The target is the iron-only hydrogenase system regulator from the Terrabacteria group.

Target sequence: MDTRVALIGIIVEDPGAVDALNGILHEYSAYIIGRMGIPYRQKHINVISIAVDAPQDCISALSGKIGRLHGVSTKTAYSNVIFSGEQKTQNT

Starting antibody Fv, with heavy (HC) and light (LC) chains each numbered sequentially: VH: QVQLVQSGAEVKKPGASVKVSCKASGYTFSPGKLNWVRQAPGQGLEWMGWIAPKYIRTNYAQKVQGRVTMTADTSTSTAYMDLRSLRSDDTAVYYCARIIYSDDGLVSSVWGQGTTVTVSS VL: DIVMTQTPLSLSVTPGQPASISCKSSQSLVDMLGDTYLYWYLQKPGQPPQLLIYKVSNRASGVPDRFSGSGSGTDFTLKISRVEAEDVGIYYCMQGDFHTLTFGQGTKVEIK

Backbone model:
């Protein structure tokens, strides 16, 4: 299964969305290779960047779930690199 | 209702392998993780690793790295844990679990009933 | 590698009396969003573990309000305000970062 690396930039303007956002990130935590965040308390926002390594469908699903949250904006930047040859996790 | 049903008890000799199955019912696999946790007699819980079956990822605990393989068959909603080169201290009850499970804002956990693996010489 | 240390390892309680269990982590469990990934499980005799508390202080579905969790950073506490017979079992704290899980050693709670 081919995978891609992407950065998902996330701005949280509504603190009421934090629990829902964290739930989504936890659900997809197997595919998140890194997280960075700045609580910008003066402006009452959180600035978050997550690095993911996952199949395109997974990245699209994650981005879509985040983008549906009220008070949350997101933008995804994809690497041009595609990784091939990952082992399937089927029965042996 | 979501359930995890595991295969039956196993008795093995040192050096053998065991493969424990875990069938999910009441849902298809999510992108989330299915964990394997074991408990030796009279001992605490020891995390062995997880598999994320939908998009295929694994992560194994250092202590069992190299001896364990976790797989899944999404068509049957069944996960498997294969532990090789068994030794007597692998004697334990093996659980599969959604250690954190959220449905409609209600948070809980879902654990299989456990599979007793006995390794004796 | 995060180490989770529970104290005490065994606790004998008169019914109706309070109980308190401490859990310490070898490093902070706080993420950048301010969430703390500390969980408590109860394993009743002969049963698989069940979730009691998630993210330090939130009770899981169906958990009575006599159970409460508190703490921050590396130091956490589970309290049972009035221990009942059904509360007997082994209590575990657990850290659940994005990649690994670590359980404490467990605290056996008995009724005397």
């Amino acid at each position: 299964m081919d995978t891609r690396v992407a950065l998902i930039g996330i701005i949280v303007e509504d603190p009421g969305a934090v629990d829902a956002l964290n739930g989504i990130l936890h659900e997809y935590s197997a595919y998140i290779i890194g997280r960075m965040g700045i609580p910008y308390r003066q402006k009452h926002i959180n600035v978050i960047s997550i690095a993911v390594d996952a199949p395109q469908d997974c990245i699209s699903a994650l981005s879509g779930k985040i983008g549906r949250l009220h008070g949350v904006s997101t933008k995804t930047a994809y690497s041009n690199v595609i990784f091939s040859g990952e082992q399937k996790t089927q029965n042996t | 209702q979501v359930q995890l049903v595991q295969s039956g008890a196993e008795v093995k000799k040192p050096g053998a392998s065991v493969k424990v199955s875990c069938k999910a019912s009441g849902y298809t696999f999510s992108p989330g993780k299915l964990n394997w946790v074991r408990q030796a007699p009279g001992q605490g819980l020891e995390w062995m690793g997880w598999i994320a079956p939908k998009y295929i990822r694994t992560n194994y605990a250092q202590k069992v790295q190299g001896r364990v393989t976790m797989t899944a068959d999404t068509s049957t909603s069944t996960a498997y844990m294969d532990l090789r080169s068994l030794r007597s201290d692998d004697t334990a009850v093996y659980y599969c679990a959604r250690i954190i499970y959220s449905d409609d804002g209600l948070v809980s956990s879902v654990w299989g009933q456990g599979t007793t693996v006995t390794v004796s010489s | 590698d995060i180490v989770m240390t529970q104290t005490p390892l065994s606790l004998s309680v008169t019914p109706g009396q309070p109980a308190s269990i401490s859990c310490k982590s070898s490093q902070s469990l706080v993420d950048m969003l301010g969430d703390t990934y500390l969980y408590w499980y109860l394993q009743k005799p002969g049963q698989p573990p069940q979730l009691l508390i998630y993210k330090v202080s939130n009770r899981a579905s169906g958990v009575p309000d006599r159970f409460s969790g508190s703490g921050s950073g590396t130091d956490f506490t589970l309290k049972i305000s009035r221990v009942e017979a059904e509360d007997v079992g082994i209590y575990y704290c657990m850290q659940g970062d994005f990649h690994t899980l670590t359980f404490g050693q467990g605290t056996k709670v008995e009724i005397k």

All structures and mutation effects described here are inferred from computational predictions, not measured.

The first mutant, LC Gly96→Asp, raises predicted affinity sharply and becomes the current lead. Glycine at this CDR-L3 position makes no stable contact, and aspartate only grazes target His26. However, HC Tyr101, LC Tyr37 and LC Phe98 all now pack against that histidine, suggesting that aspartate helps organize a site around it.

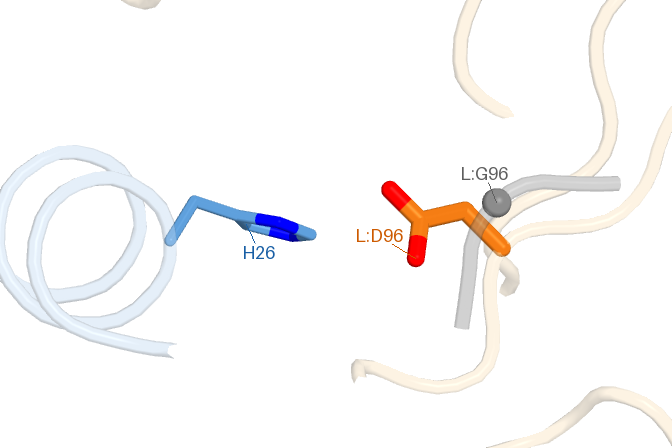
LC Gly96→Asp beside target His26, with the old side chain gray, the new one orange and the target residue blue. Throughout, dashed lines are the polar contacts of just the one model drawn; some don't hold up in repeat predictions, and the text doesn't count them.

LC Met32→Phe with LC Asp35→Ser is predicted to be harmless but brings no gain, and is not kept. In CDR-L1, phenylalanine covers target Arg35, Met36 and Gly37 as methionine does, adding Ile48, while serine preserves the hydrogen bond to target Asn22. Both appear to do much the same job as their predecessors.

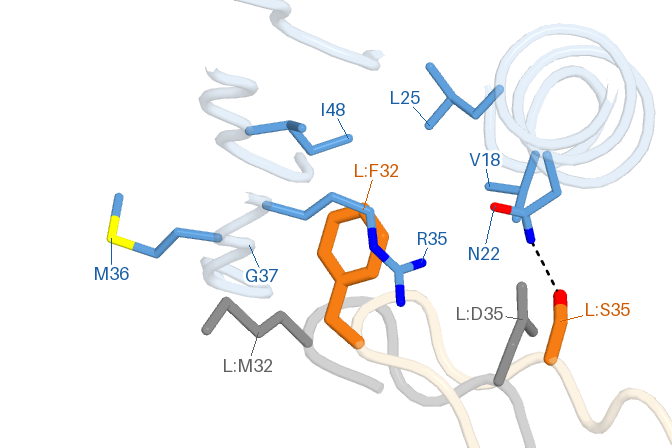
LC Met32→Phe and LC Asp35→Ser with target Asn22, Arg35, Met36, Gly37 and Ile48.

With HC Tyr55→Met, predicted affinity falls, so tyrosine stays. This CDR-H2 residue lies against target Tyr31, Pro55, Asp57 and Cys58, and its backbone hydrogen-bonds to the first of these. Methionine loses that bond and trades target Asp57 and Cys58 for Thr3 and Ala54 as the binder shifts. A flexible chain may anchor the loop less well than a ring.

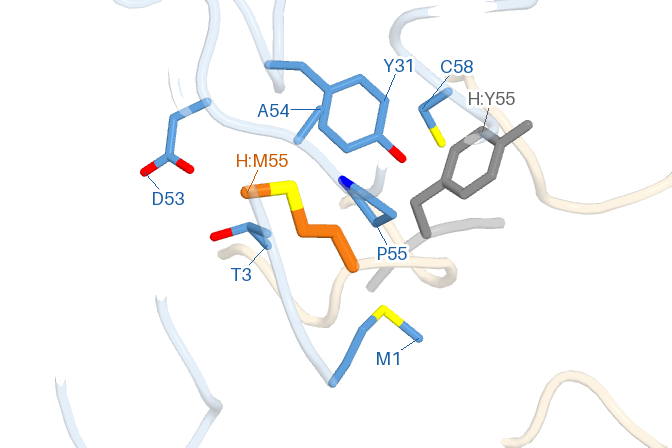
HC Tyr55→Met with target Thr3, Tyr31, Ala54, Pro55 and Cys58.

Combining HC Ile56→Gly and LC Phe98→Gly is predicted to be harmful, and the current lead stands. The CDR-H2 position gives up its contact with target Lys88. In CDR-L3, packing across target Leu25, His26, Ser29, Ile32 and Arg35 shrinks to a glancing contact with Ser29. Lost nonpolar surface or looser loops at either site could be responsible.

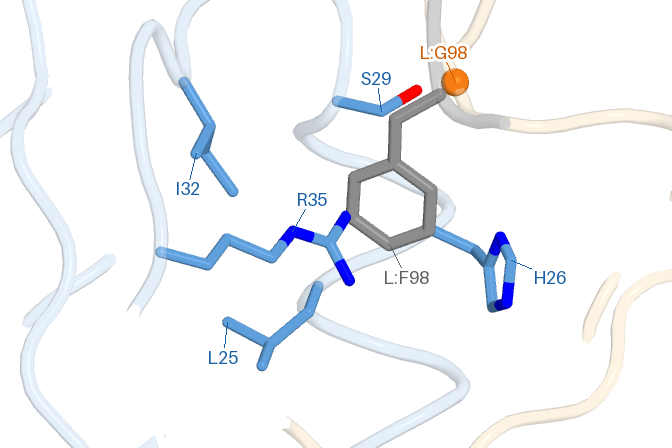
LC Phe98→Gly with target Leu25, His26, Ser29, Ile32 and Arg35.

LC Asp96→Thr lowers predicted affinity steeply and is discarded. Threonine lacks aspartate's light contact with target His26, and HC Tyr101 also leaves that histidine, although LC His99 gains a hydrogen bond to the backbone of target Ile32. Since both glycine and threonine fare poorly, the carboxylate itself probably matters.

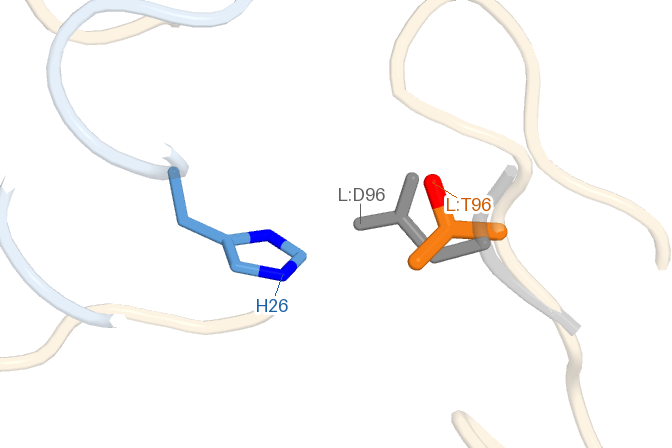
LC Asp96→Thr with target His26.

Predicted affinity rises with HC Pro31→Arg and LC Tyr37→Phe, and both enter the current lead. Where proline in CDR-H1 rests on target Glu27 and Tyr28, arginine forms a salt bridge with Glu27, despite nearing the positive target Lys65. In CDR-L1, removing the hydroxyl exchanges a hydrogen bond and packing with target His26 for packing on Asn22. HC Tyr55 also gains a hydrogen bond to target Asp57. The salt bridge is a plausible contributor, but neither mutation is tested alone.

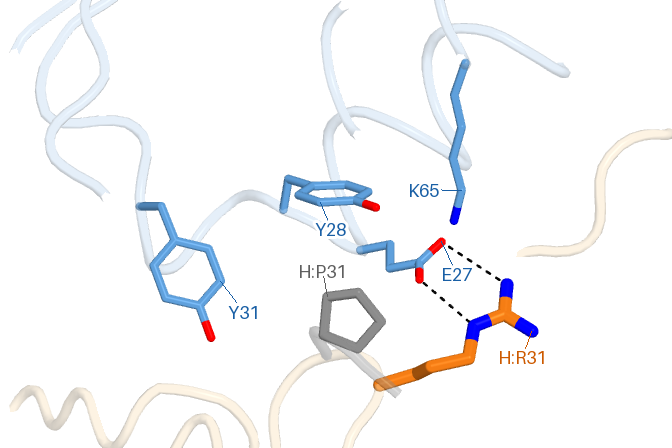
HC Pro31→Arg with target Glu27, Tyr28, Tyr31 and Lys65.

The pair HC Asp104→Asn and LC Asp31→Gln is predicted to be helpful and is carried forward. The CDR-H3 residue only brushes target Asp19 before and after, while the CDR-L1 residue keeps a marginal contact with target Arg35 and loses one with Asn22. These contacts explain little, though removing negative charge near target Asp19 may ease repulsion.

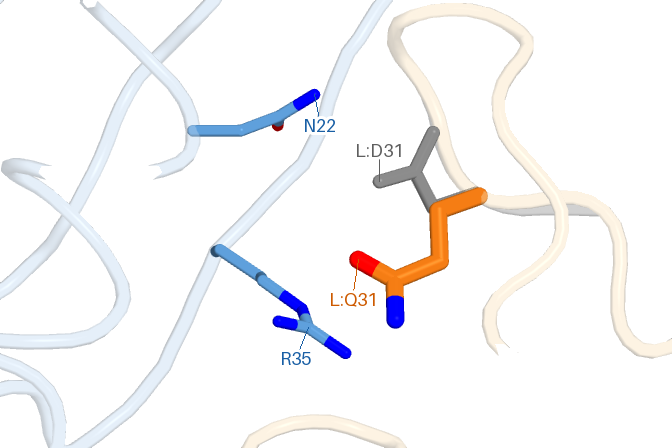
LC Asp31→Gln with target Asn22 and Arg35.

HC Asp103→Tyr leaves predicted affinity essentially unchanged and is not adopted. Both residues join CDR-H3 to target Ala20 through a hydrogen bond between backbones. Tyrosine adds packing on target Ala20, Gly23 and Ile24 and a hydrogen bond to Glu27, so extra contacts need not mean a better design.

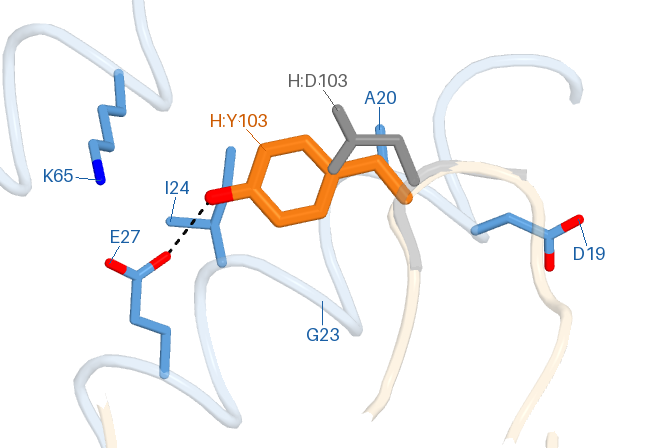
HC Asp103→Tyr with target Ala20, Gly23, Ile24 and Glu27.

HC Arg57→Ile together with LC Asp35→Ser is predicted to be neutral, leaving the current lead in place. Isoleucine in CDR-H2 forfeits the salt bridge and hydrogen bond with target Asp53, but retains target Tyr31 and adds Ala30. Serine again bonds to target Asn22. New contacts from HC Thr58 and Tyr60 to the target's C-terminal stretch may offset the loss.

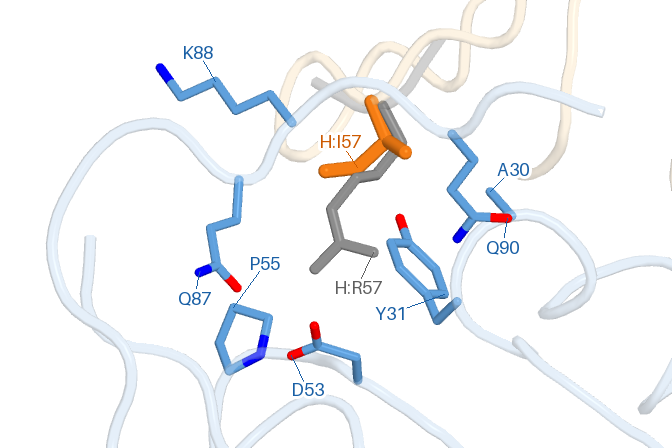
HC Arg57→Ile with target Ala30, Tyr31, Asp53 and Pro55.

For LC Lys55→Tyr with LC Phe98→Tyr, predicted affinity drops, and neither is retained. Replacing the CDR-L2 lysine removes a salt bridge to target Asp19. The CDR-L3 tyrosine keeps target Leu25 and His26 and extends to Ser29, Ile32 and Arg35. The lost charge pair may outweigh this broader packing, although the added CDR-L3 hydroxyl could carry its own cost.

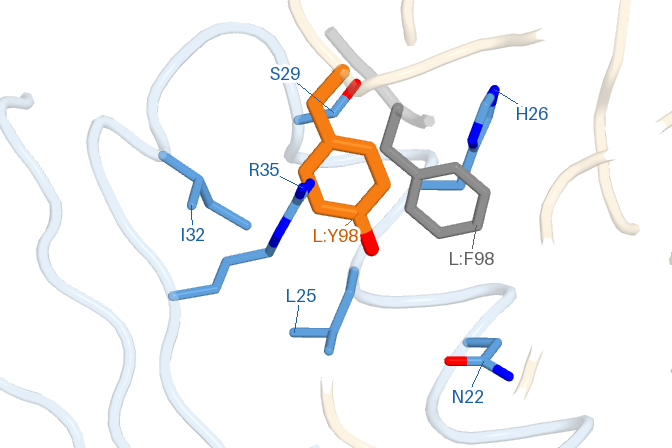
LC Phe98→Tyr with target Leu25, His26, Ser29, Ile32 and Arg35.

LC Phe37→Asn plus LC Asp97→Met is predicted to be very harmful and is set aside. The phenylalanine's packing on target Asn22 disappears, as does the hydrogen bond from the backbone of LC Asp97 to target Arg35, and neither replacement holds a contact. HC bonds to target Ala20, Asp53 and Asp57 also break, suggesting a disturbance across the interface.

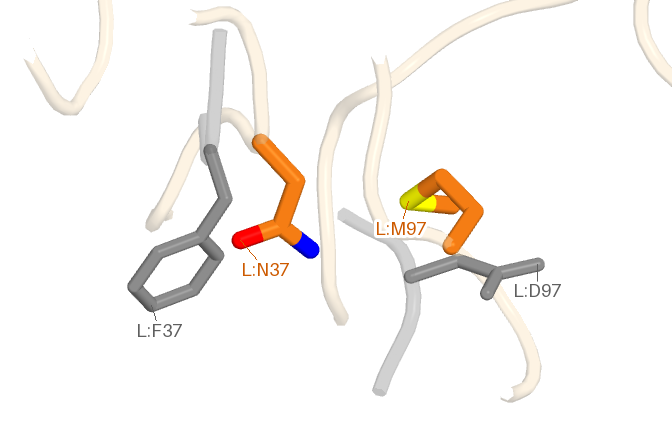
LC Phe37→Asn and LC Asp97→Met, with the previous binder superimposed on the new pose.

The mutant carrying HC Ser102→Tyr and LC Gln31→Asp has lower predicted affinity and is not kept. In CDR-H3, tyrosine lies against target Gly23 and His26, whereas serine only skims Asp19. The aspartate turns a faint contact with target Arg35 into a salt bridge. However, the backbone bonds from HC Asp103 to target Ala20 and from LC Asp97 to target Arg35 vanish, which may cost more than is gained.

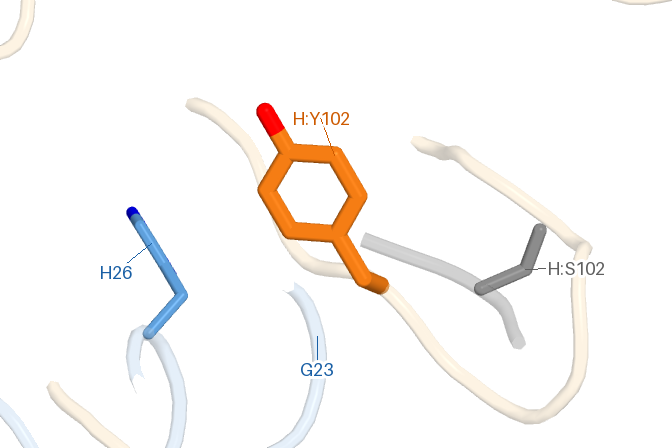
HC Ser102→Tyr with target Gly23 and His26.

HC Gly105→Asp causes a large fall in predicted affinity, so glycine remains. Glycine sits at the edge of target Asp19, while aspartate finds no lasting partner. HC Asp103 loses its bond to target Ala20, and LC Leu33 leaves target Leu21. An acidic side chain here may be repelled by target Asp19 or distort a CDR-H3 shape that needs glycine.

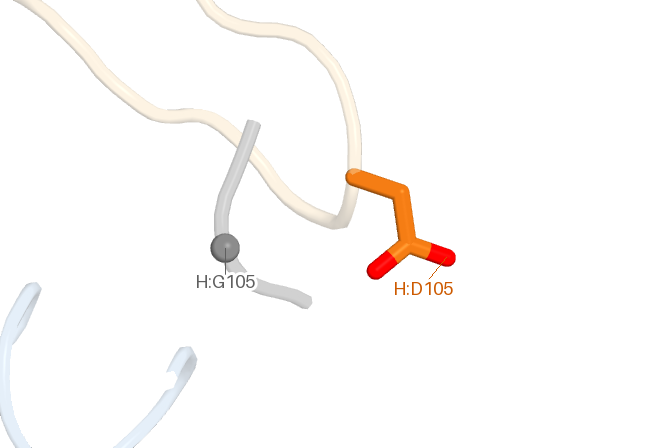
HC Gly105→Asp, with the previous binder superimposed on the new pose.

When HC Trp50→Tyr is paired with HC Ala52→Trp, predicted affinity falls sharply, and both are dropped. In the current lead, HC Trp50 rests on target Ala30, and HC Ala52 just reaches target Ala30 and Tyr31. The mutant cannot be placed reliably, so its contacts are unknown; crowding by the new tryptophan in CDR-H2 is only one possibility.

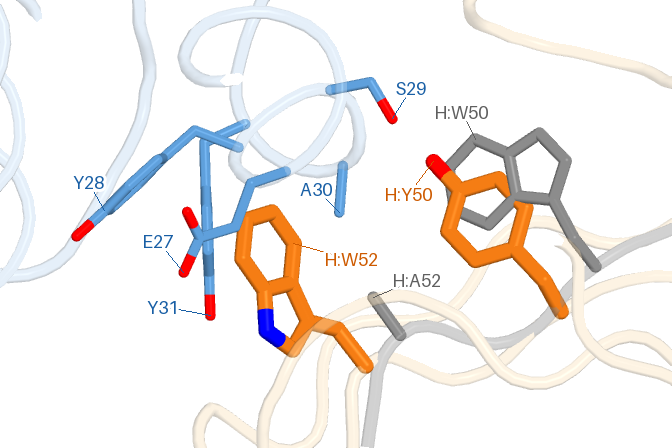
HC Trp50→Tyr and HC Ala52→Trp with target Glu27 through Tyr31.

LC Asp97→Met alone is predicted to be strongly harmful and is rejected. The backbone hydrogen bond to target Arg35 again disappears, along with the HC Arg57 salt bridge to target Asp53 and the HC Asp103 bond to target Ala20. Because its own contact runs through the backbone, aspartate may act by shaping CDR-L3. This mutation could account for the earlier double mutant's decline without any contribution from LC Phe37→Asn.

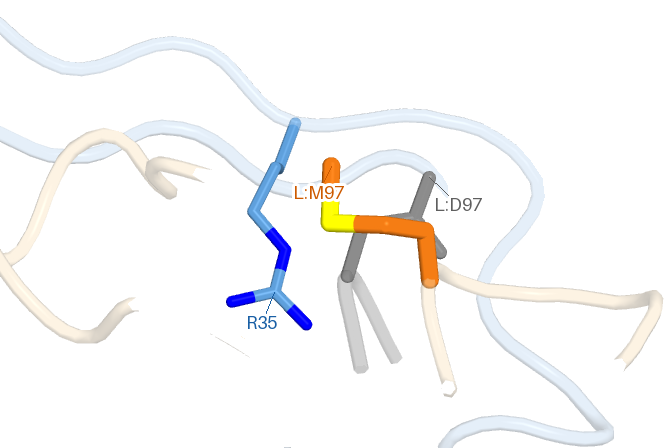
LC Asp97→Met with target Arg35.

Predicted affinity declines with HC Tyr55→Asp, and the current lead is unchanged. Aspartate packs against and hydrogen-bonds to target Tyr31 but no longer reaches Pro55, Asp57 or Cys58. HC Lys54 takes over the last two, while HC Arg57 loses its salt bridge. Like the methionine result, this suggests that the patch prefers a broad aromatic side chain.

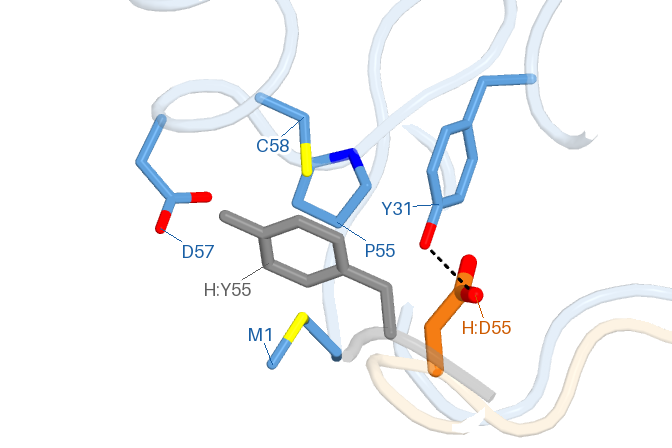
HC Tyr55→Asp with target Tyr31, Pro55, Asp57 and Cys58.

HC Ser102→Arg is predicted to be harmless, without enough benefit to be kept. Like serine, arginine barely meets target Asp19, and no salt bridge forms despite the complementary charge.

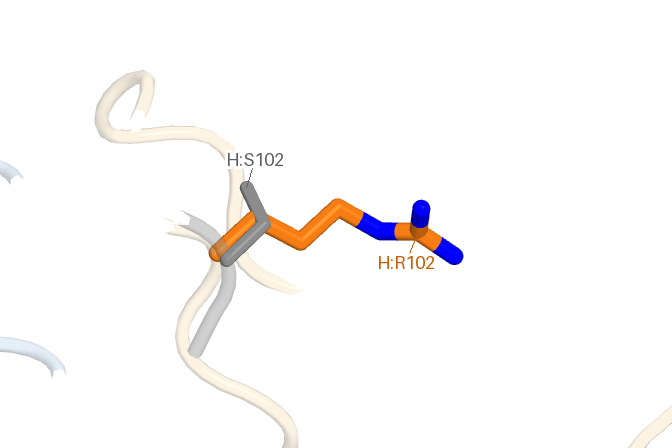
Close-up of HC Ser102→Arg.

With HC Gly32→His, predicted affinity holds steady, and glycine is retained. Either residue makes only slight contact with target Glu27, so this CDR-H1 position appears to have room for a ring but little use for one.

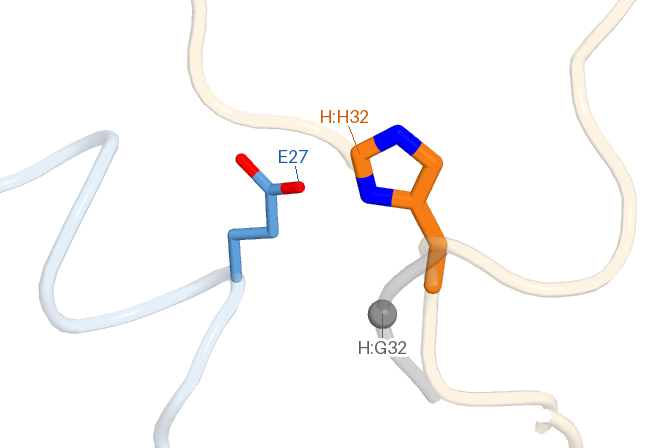
HC Gly32→His with target Glu27.

The best design combines HC Pro31→Arg and Asp104→Asn with LC Asp31→Gln, Tyr37→Phe and Gly96→Asp. Its interface is modelled confidently, and its predicted affinity is far above that of the starting Fv.

Final sequence: VH: QVQLVQSGAEVKKPGASVKVSCKASGYTFSRGKLNWVRQAPGQGLEWMGWIAPKYIRTNYAQKVQGRVTMTADTSTSTAYMDLRSLRSDDTAVYYCARIIYSDNGLVSSVWGQGTTVTVSS VL: DIVMTQTPLSLSVTPGQPASISCKSSQSLVQMLGDTFLYWYLQKPGQPPQLLIYKVSNRASGVPDRFSGSGSGTDFTLKISRVEAEDVGIYYCMQDDFHTLTFGQGTKVEIK

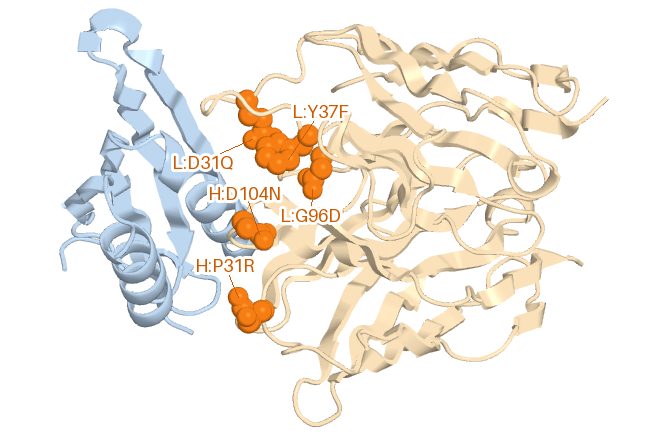
The final complex, with the target pale blue, the binder pale orange and side chains that differ from the start as orange spheres.

Against this target, the predictions favor a binder that surrounds the helical residue His26, with LC Asp96 hydrogen-bonding to it and the rings of HC Tyr101 and LC Phe98 packed alongside. Single mutations most clearly support aspartate at LC 96 and LC 97, glycine at HC 105, and tyrosine at HC 55 to span target Tyr31, Pro55, Asp57 and Cys58. Further nonpolar contact comes from HC Trp50 on target Ala30, LC Phe37 on target Asn22, and LC Met32 and Leu33 around target Ile48.

The favored design also meets target Asp19, Glu27 and Asp53 with the basic LC Lys55, HC Arg31 and HC Arg57, respectively, and has neutral amides at HC 104 and LC 31. Evidence for these comes from paired mutations, and HC Arg57 is replaceable in one such pair. The predictions argue against replacing either CDR-L3 aspartate, putting an acid at HC 105 or removing the ring at HC 55 and, less directly, against stripping the side chain from LC 98 or adding bulk at HC 52. They favor preserving the backbone hydrogen bonds to target Ala20 and Arg35 over adding contacts at their expense.